User: The site on leucine-responsive regulatory protein offers a strand's backbone hydrogen-bonding groups beside a helix that mixes greasy and charged side chains. How can one minibinder satisfy both?

Target: MDRLDREILGILQQDARLSYRDLGVRVGLSANATADRVRRMRRDGVIRGFTVIVDPAADTRGGLVVFIDLVLRQDTTNEEFEQRVATLPGITEVVHVTGEYDYLVRARAADPAALDALLRRLKREAGVAQSSTRIALRAATRHPAG

Starting binder: SNYKDRLEKEFEHDGKRYLLKAYQEEGSFVIAVKLFEYSEKKGRFVQIDAIEYVSNLFTFEESIAFVLNVNLN

Modelled complex:
Amino acid sequence: MDRLDREILGILQQDARLSYRDLGVRVGLSANATADRVRRMRRDGVIRGFTVIVDPAADTRGGLVVFIDLVLRQDTTNEEFEQRVATLPGITEVVHVTGEYDYLVRARAADPAALDALLRRLKREAGVAQSSTRIALRAATRHPAG
Amino acid sequence: SNYKDRLEKEFEHDGKRYLLKAYQEEGSFVIAVKLFEYSEKKGRFVQIDAIEYVSNLFTFEESIAFVLNVNLN
Repeated sequence: MDRLDREILGILQQDARLSYRDLGVRVGLSANATADRVRRMRRDGVIRGFTVIVDPAADTRGGLVVFIDLVLRQDTTNEEFEQRVATLPGITEVVHVTGEYDYLVRARAADPAALDALLRRLKREAGVAQSSTRIALRAATRHPAG
Repeated sequence: SNYKDRLEKEFEHDGKRYLLKAYQEEGSFVIAVKLFEYSEKKGRFVQIDAIEYVSNLFTFEESIAFVLNVNLN
């Protein structure tokens, strides 16, 4: 990944709706050369996708957002845990962290029963020895710049 | 008192010793439930689970039942 690729990524992270022509003007490339670079980064998995940032009040998904601190069993490797949690529905972020816990997991569950099922699967299927779960009450507005 | 609801109970399940601590402070909507298992190796109870529930979605009794179900069933 070269300097132009990094510059393109930086611009797209702030405004993914730019045309390839407008993006190209900003980085000093033709529209076609810009499109070729974006296509390659998508094919290679550097760009994994595009999404929207939604106001929590307008979010129609509903349900519970939870943050789970967890410690793995001694016989479970990080790689095994990460592979197992990738198959669990509702998990939105998995972060290997410093401190007394091994991971911080963010997840969404439709209702209390779904939350219970997720926690049971983490303990039984993903090699989790200990967990501590908090339910998100409200999220503050996030600014993308900064 | 400072608590709307509180329970602290030691019990046995499948030959293992557990300690359950659950509470909701007066004026709070948070129900905290912690479960400990006795470790013979360490000679003390070790926390194996903790969850904070919200009382508008979970009753005190439901919160306890969920933690026990996750860990014991």

Advisor: The binder pairs its fourth strand with the target's strand at Ser131 and Thr133, and rests its helix against target Pro112, Asp116, Leu119 and Arg120. Every structure and effect here is predicted, and none rests on measurement.

User: Are the binder swaps Asp49→Lys and Val70→Ala expected to enhance or reduce affinity?

Advisor: They are expected to reduce it greatly. Originally, Asp49 hydrogen-bonds to target Ser131, and Val70 nestles against the target helix. The variant has no reliable placement, so the charge reversal, the smaller side chain or both could be responsible.

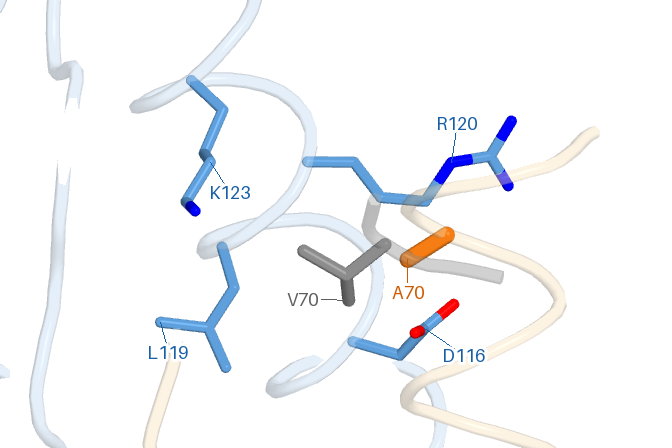
Val70→Ala, overlaid on the earlier pose, with the old side chain gray, the new one orange and target Asp116, Leu119, Arg120 and Lys123 blue. Each close-up shows one of several predicted models, with close polar atoms joined by dashes; the description keeps to bonds found in a majority of the models.

User: Is Glu52→Ala with Phe58→Met an improvement or a regression from the start?

Advisor: A large predicted regression. Glu52 pairs its backbone with target Thr133, and loop residue Phe58 touches target Pro112. With both replaced, the binding arrangement is uncertain, as is the cause.

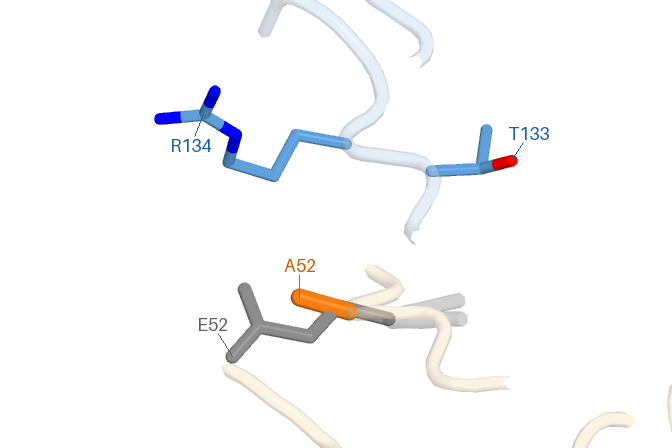
Glu52→Ala beside target Thr133 and Arg134.

User: Does Glu52→Tyr with Val54→Pro make it bind better?

Advisor: Yes, predicted binding rises sharply. Tyr52 keeps the backbone bond to target Thr133 and adds packing against Arg134, whose flat charged group suits an aromatic ring. Further along the strand, Pro54 settles onto target Ile135 and Leu137, which valine only grazes, and binder Tyr53 also reaches Ile135. Either swap may contribute, and both carry forward.

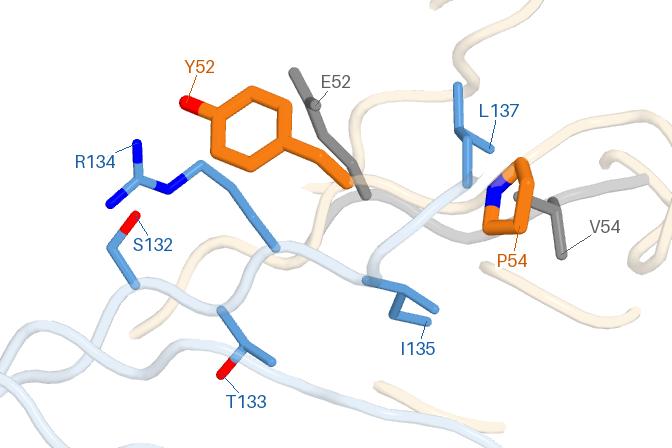
Glu52→Tyr and Val54→Pro along target Thr133, Arg134, Ile135 and Leu137.

User: Which binds more strongly, Ala50→Gln with Tyr52→Asn or the best design so far?

Advisor: The best design so far, by a wide predicted margin. Both positions keep their backbone bonds and their packing against target Ser132 and Arg134, so the contacts do not explain the drop.

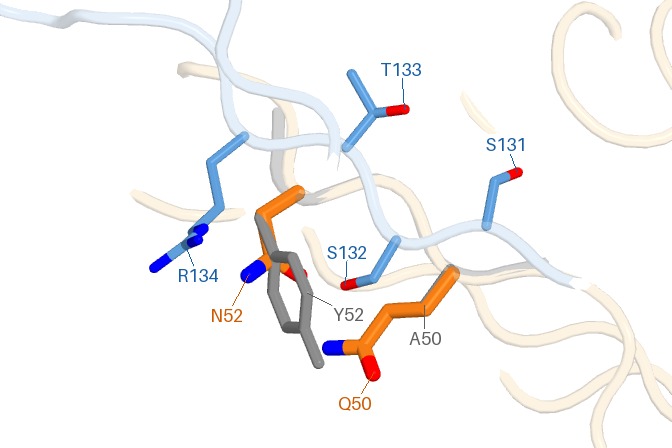
Ala50→Gln and Tyr52→Asn opposite target Ser131 through Arg134.

User: Can I order Asp49→Ala with Tyr52→Ser without losing binding?

Advisor: No, binding is expected to fall steeply, and no dependable complex emerges. Shortening both strand side chains plausibly sacrifices the hydrogen bond to target Ser131 and the packing against Arg134.

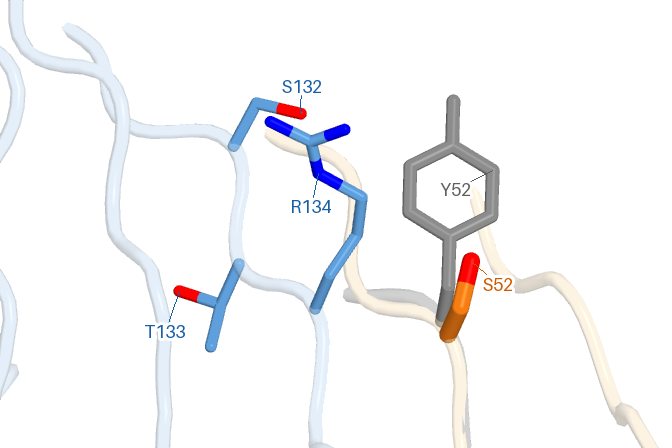
Tyr52→Ser near target Ser132, Thr133 and Arg134.

User: Should Ala50→Ser with Tyr52→Glu raise or lower affinity?

Advisor: It is expected to lower it. Ser50 keeps alanine's contacts, while Glu52 holds the backbone bond to target Thr133 but loses the packing against Arg134. An opposite charge seems a poor substitute for the ring, though the serine may share the blame.

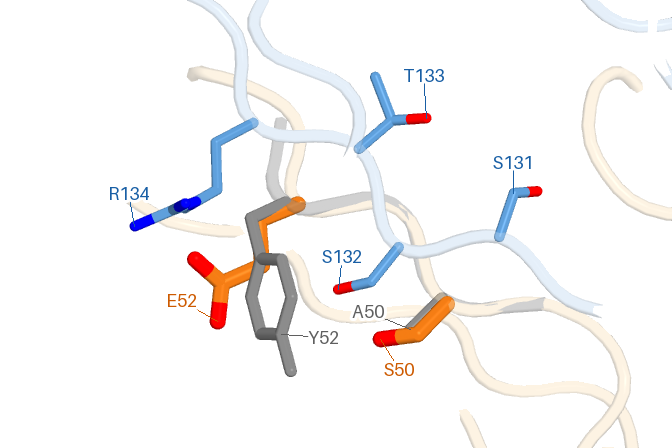
Ala50→Ser and Tyr52→Glu opposite target Ser131 through Arg134.

User: Is Ala50→Lys with Phe58→Val a step forward or back?

Advisor: Neither; it is predicted to perform on par and is not kept. Lys50 preserves the strand pairing, and Val58 retains target Pro112 but loses Ile135. Binder Leu57 gains target Leu64 while binder Tyr52 leaves target Arg134, so gains and losses may cancel.

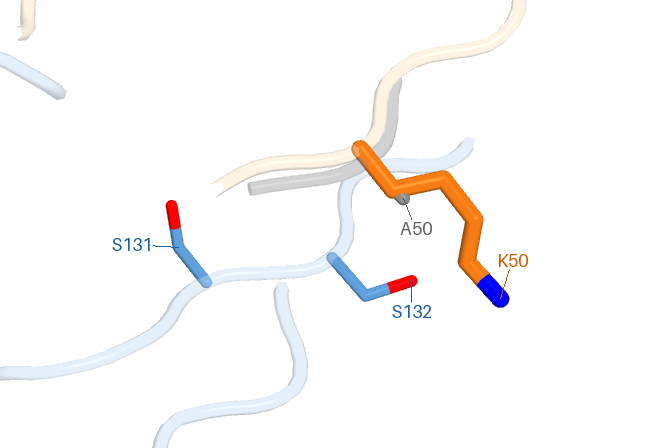
Ala50→Lys beside target Ser131 and Ser132.

User: Does Asp49→Pro with Asn69→Arg improve binding?

Advisor: No, predicted binding is far worse, with no trustworthy pose. The original side chains hydrogen-bond to target Ser131 and Asp116, respectively. Proline may distort this part of the strand, and arginine on the binder helix may repel target Arg120.

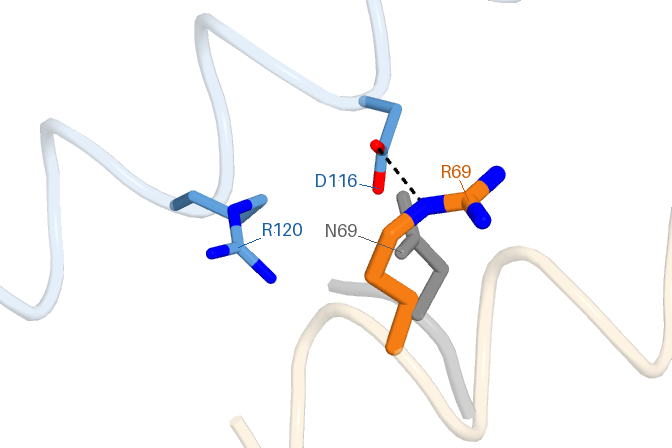
Asn69→Arg near target Asp116 and Arg120.

User: How does Tyr52→Phe with Asn69→Gln rank against the best design so far?

Advisor: They look equivalent in the predictions, so neither swap is kept. Phe52 lies against target Arg134 as tyrosine does, suggesting the hydroxyl is dispensable. Gln69 gives up the hydrogen bond to target Asp116 at no evident cost.

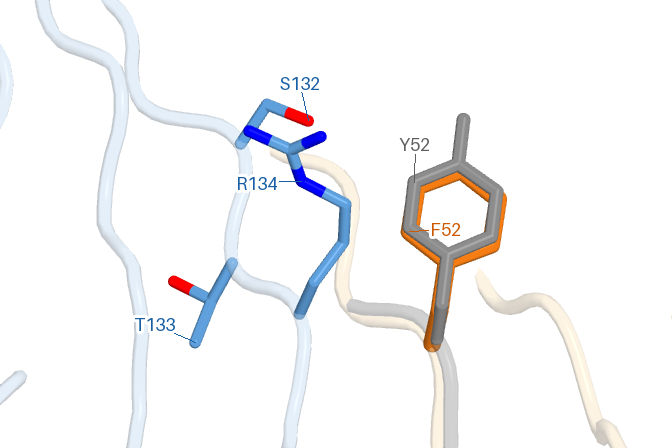
Tyr52→Phe beside target Ser132, Thr133 and Arg134.

User: Can I make Tyr53→Glu and Phe66→Gln without sacrificing binding?

Advisor: No, a large loss is predicted. Tyr53 on the strand covers target Ile135, and Phe66 on the helix covers target Pro112. Polar replacements probably suit these nonpolar surfaces poorly, although the variant cannot be placed with confidence.

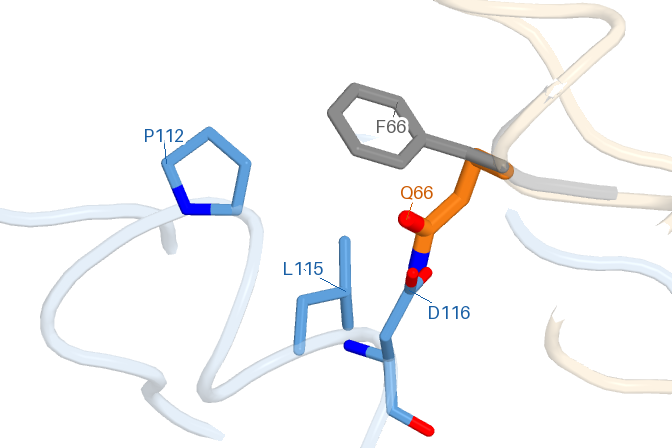
Phe66→Gln, overlaid on the earlier pose, near target Pro112, Leu115 and Asp116.

User: Is Asp49→His with Phe66→Met likely to enhance or reduce affinity?

Advisor: It is expected to reduce it. His49 still bonds to target Ser131 and Met66 still meets target Pro112, but binder Ile48 loses its backbone hydrogen bond to target Lys123. Removing an acid near that lysine could matter, as could removing the ring at 66.

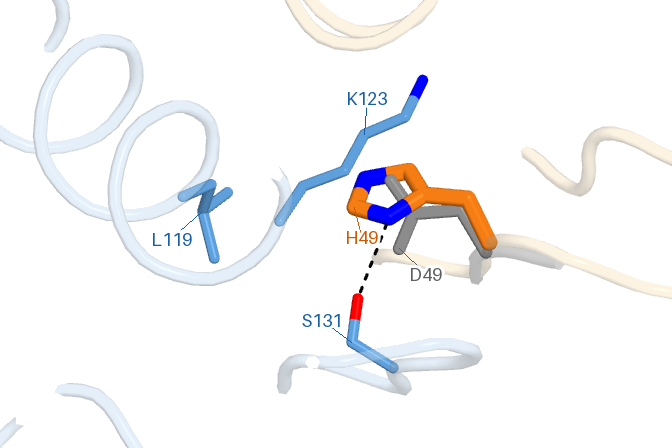
Asp49→His among target Leu119, Lys123 and Ser131.

User: Is Glu26→Lys with Asn56→Ser an improvement or a regression?

Advisor: Neither; computed binding is about the same, and the swaps are left behind. Both sit in binder loops and make no lasting contact with the target before or after.

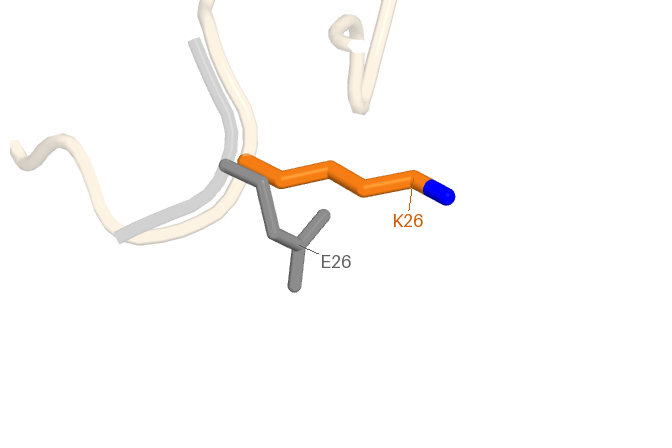
Glu26→Lys, with no target residue close enough to draw.

User: Does Ile51→Thr with Tyr52→Asn help binding?

Advisor: No, it is predicted to bind much more weakly. Thr51 still touches target Thr133, but Asn52 loses target Arg134, and binder Asp49 no longer bonds to target Ser131. A new backbone bond from binder Ala50 to target Ser132 apparently cannot compensate.

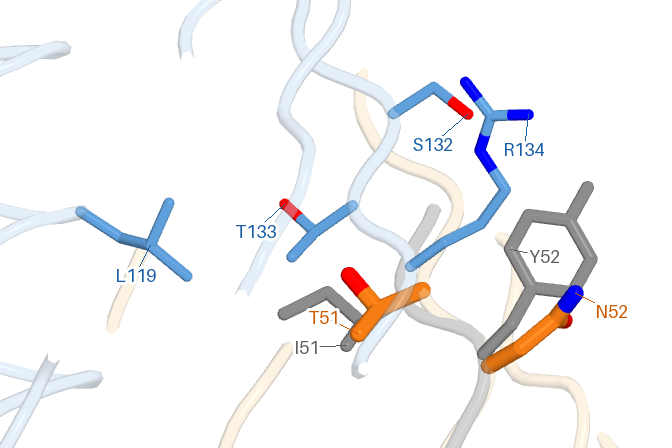
Ile51→Thr and Tyr52→Asn near target Leu119, Thr133 and Arg134.

User: Which is stronger, Asp49→Ser with Ile51→Leu or the best design so far?

Advisor: The best design so far is predicted to be far stronger. Leu51 keeps target Thr133 and adds Leu119, but Ser49 hardly reaches target Ser131, and binder Ile48 loses its bond to target Lys123. The lost polar contacts may outweigh the added packing.

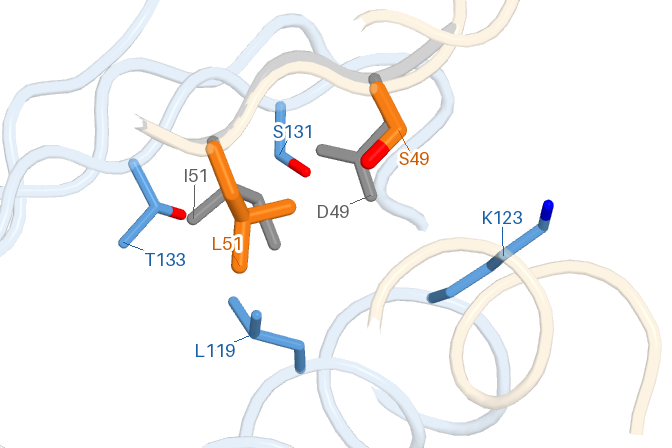
Asp49→Ser and Ile51→Leu with target Leu119, Lys123, Ser131 and Thr133.

User: Can I order Asp49→Glu with Phe58→Leu and expect binding to hold?

Advisor: Yes, it is predicted to improve, and both swaps carry forward. Glu49 keeps the bond to target Ser131 and adds a salt bridge to Lys123. Leu58 holds target Pro112 but releases Ile135, while binder Leu57 gains target Leu64 and Pro112, and binder Ile51 gains target Leu119. Charge pairing and repacking could both contribute.

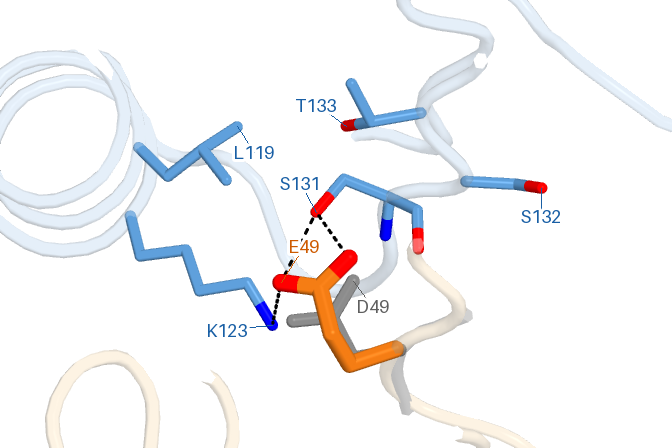
Asp49→Glu near target Leu119, Lys123 and Ser131.

User: Should Leu57→Tyr with Asn69→Arg raise or lower affinity?

Advisor: It is expected to lower it. Tyr57 adds target Ile135 to leucine's contacts, but binder Tyr53 loses that same residue. Arg69 drops the hydrogen bond to target Asp116 and sits close to Arg120, where like charges probably repel.

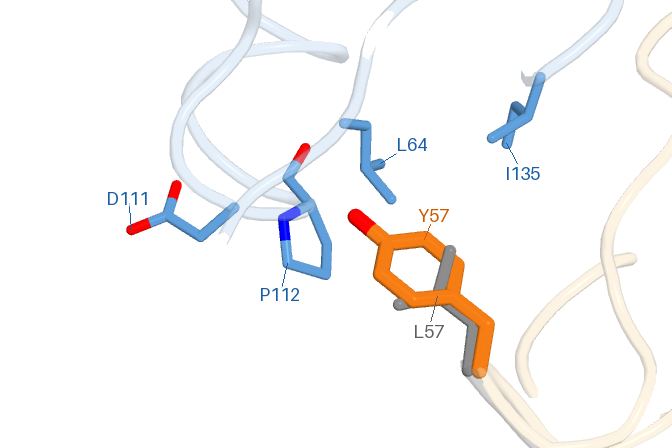
Leu57→Tyr among target Leu64, Pro112 and Ile135.

User: Is Ile48→Lys with Phe66→Met a step forward or back?

Advisor: A predicted step back. Lys48 keeps the backbone bond to target Lys123 but loses the strand pairing with Ser131. Met66 retains target Pro112 and Asp116 but loses Ala113. Either loss could loosen the fit.

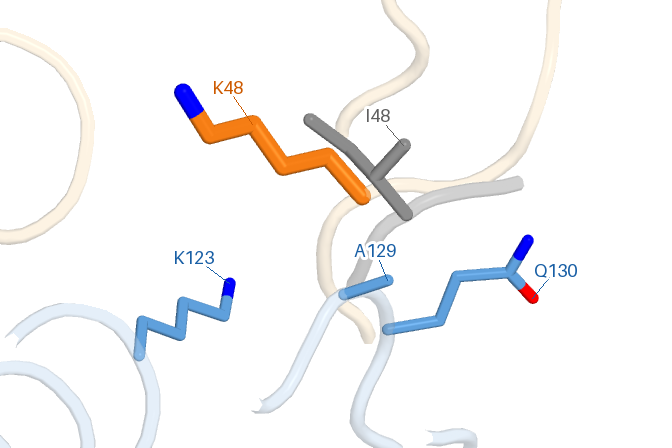
Ile48→Lys beside target Lys123, Ala129 and Gln130.

User: Does Glu49→Asp with Tyr53→Phe make it bind better?

Advisor: Yes, predicted binding goes up, and both swaps are kept. Asp49 preserves the salt bridge to target Lys123 and the bond to Ser131, so these do not require the longer acid. Phe53 only brushes target Ile135, while binder Phe66 gains target Leu115 and binder Val70 gains target Lys123. Other packing is lost, so the contacts give no clear explanation.

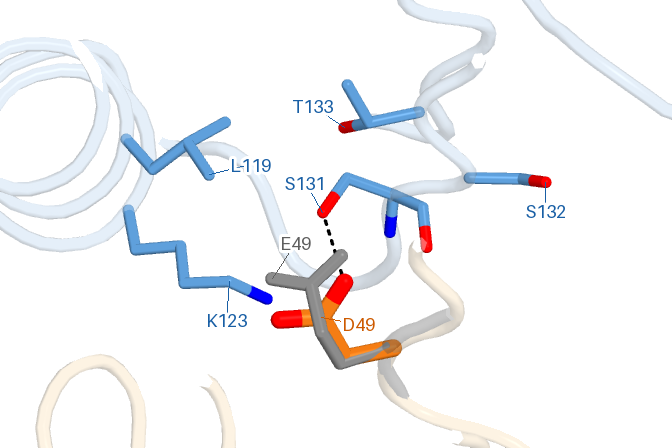
Glu49→Asp near target Leu119, Lys123 and Ser131.

User: How does Asp49→Thr with Phe66→Tyr rank against the best design so far?

Advisor: The variant is predicted to be weaker. Thr49 bonds to target Ser131 but forfeits the salt bridge. Tyr66 gains hydrogen bonds to the target helix while losing phenylalanine's packing against target Leu115 and Leu119, plausibly a poor trade on a greasy patch.

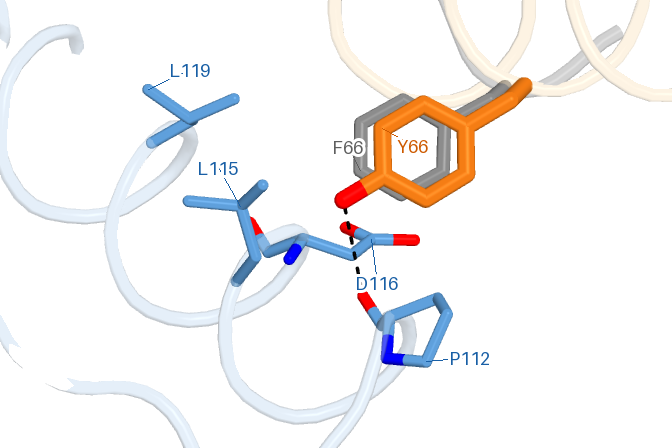
Phe66→Tyr against target Pro112, Leu115, Asp116 and Leu119.

User: Which design ranks highest overall?

Advisor: The one carrying Glu52→Tyr, Tyr53→Phe, Val54→Pro and Phe58→Leu. Its interface is confidently modelled, and its predicted binding is far better than the start's.

Final binder: SNYKDRLEKEFEHDGKRYLLKAYQEEGSFVIAVKLFEYSEKKGRFVQIDAIYFPSNLLTFEESIAFVLNVNLN

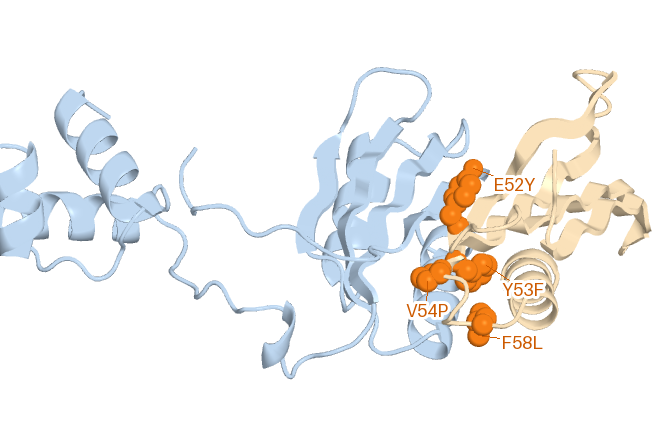
The final complex, with the target pale blue, the binder pale orange and side chains that differ from the start as orange spheres.

User: What does this target want from a binder?

Advisor: The predictions favor backbone pairing from binder positions 48, 50 and 52 to target Ser131 and Thr133. Side-chain preferences are inferences, since the swaps come in pairs. Along the strand, they point to an acid at 49 for target Lys123 and Ser131, an aromatic ring at 52 beside target Arg134, and proline at 54 against target Ile135 and Leu137.

Elsewhere they favor nonpolar cover: leucines at 57 and 58 around target Pro112, with Phe66 and Val70 along the target helix. They disfavor removing the acid at 49, placing small or polar nonaromatic residues at 52, replacing Phe66, and putting arginine at 69 next to target Arg120.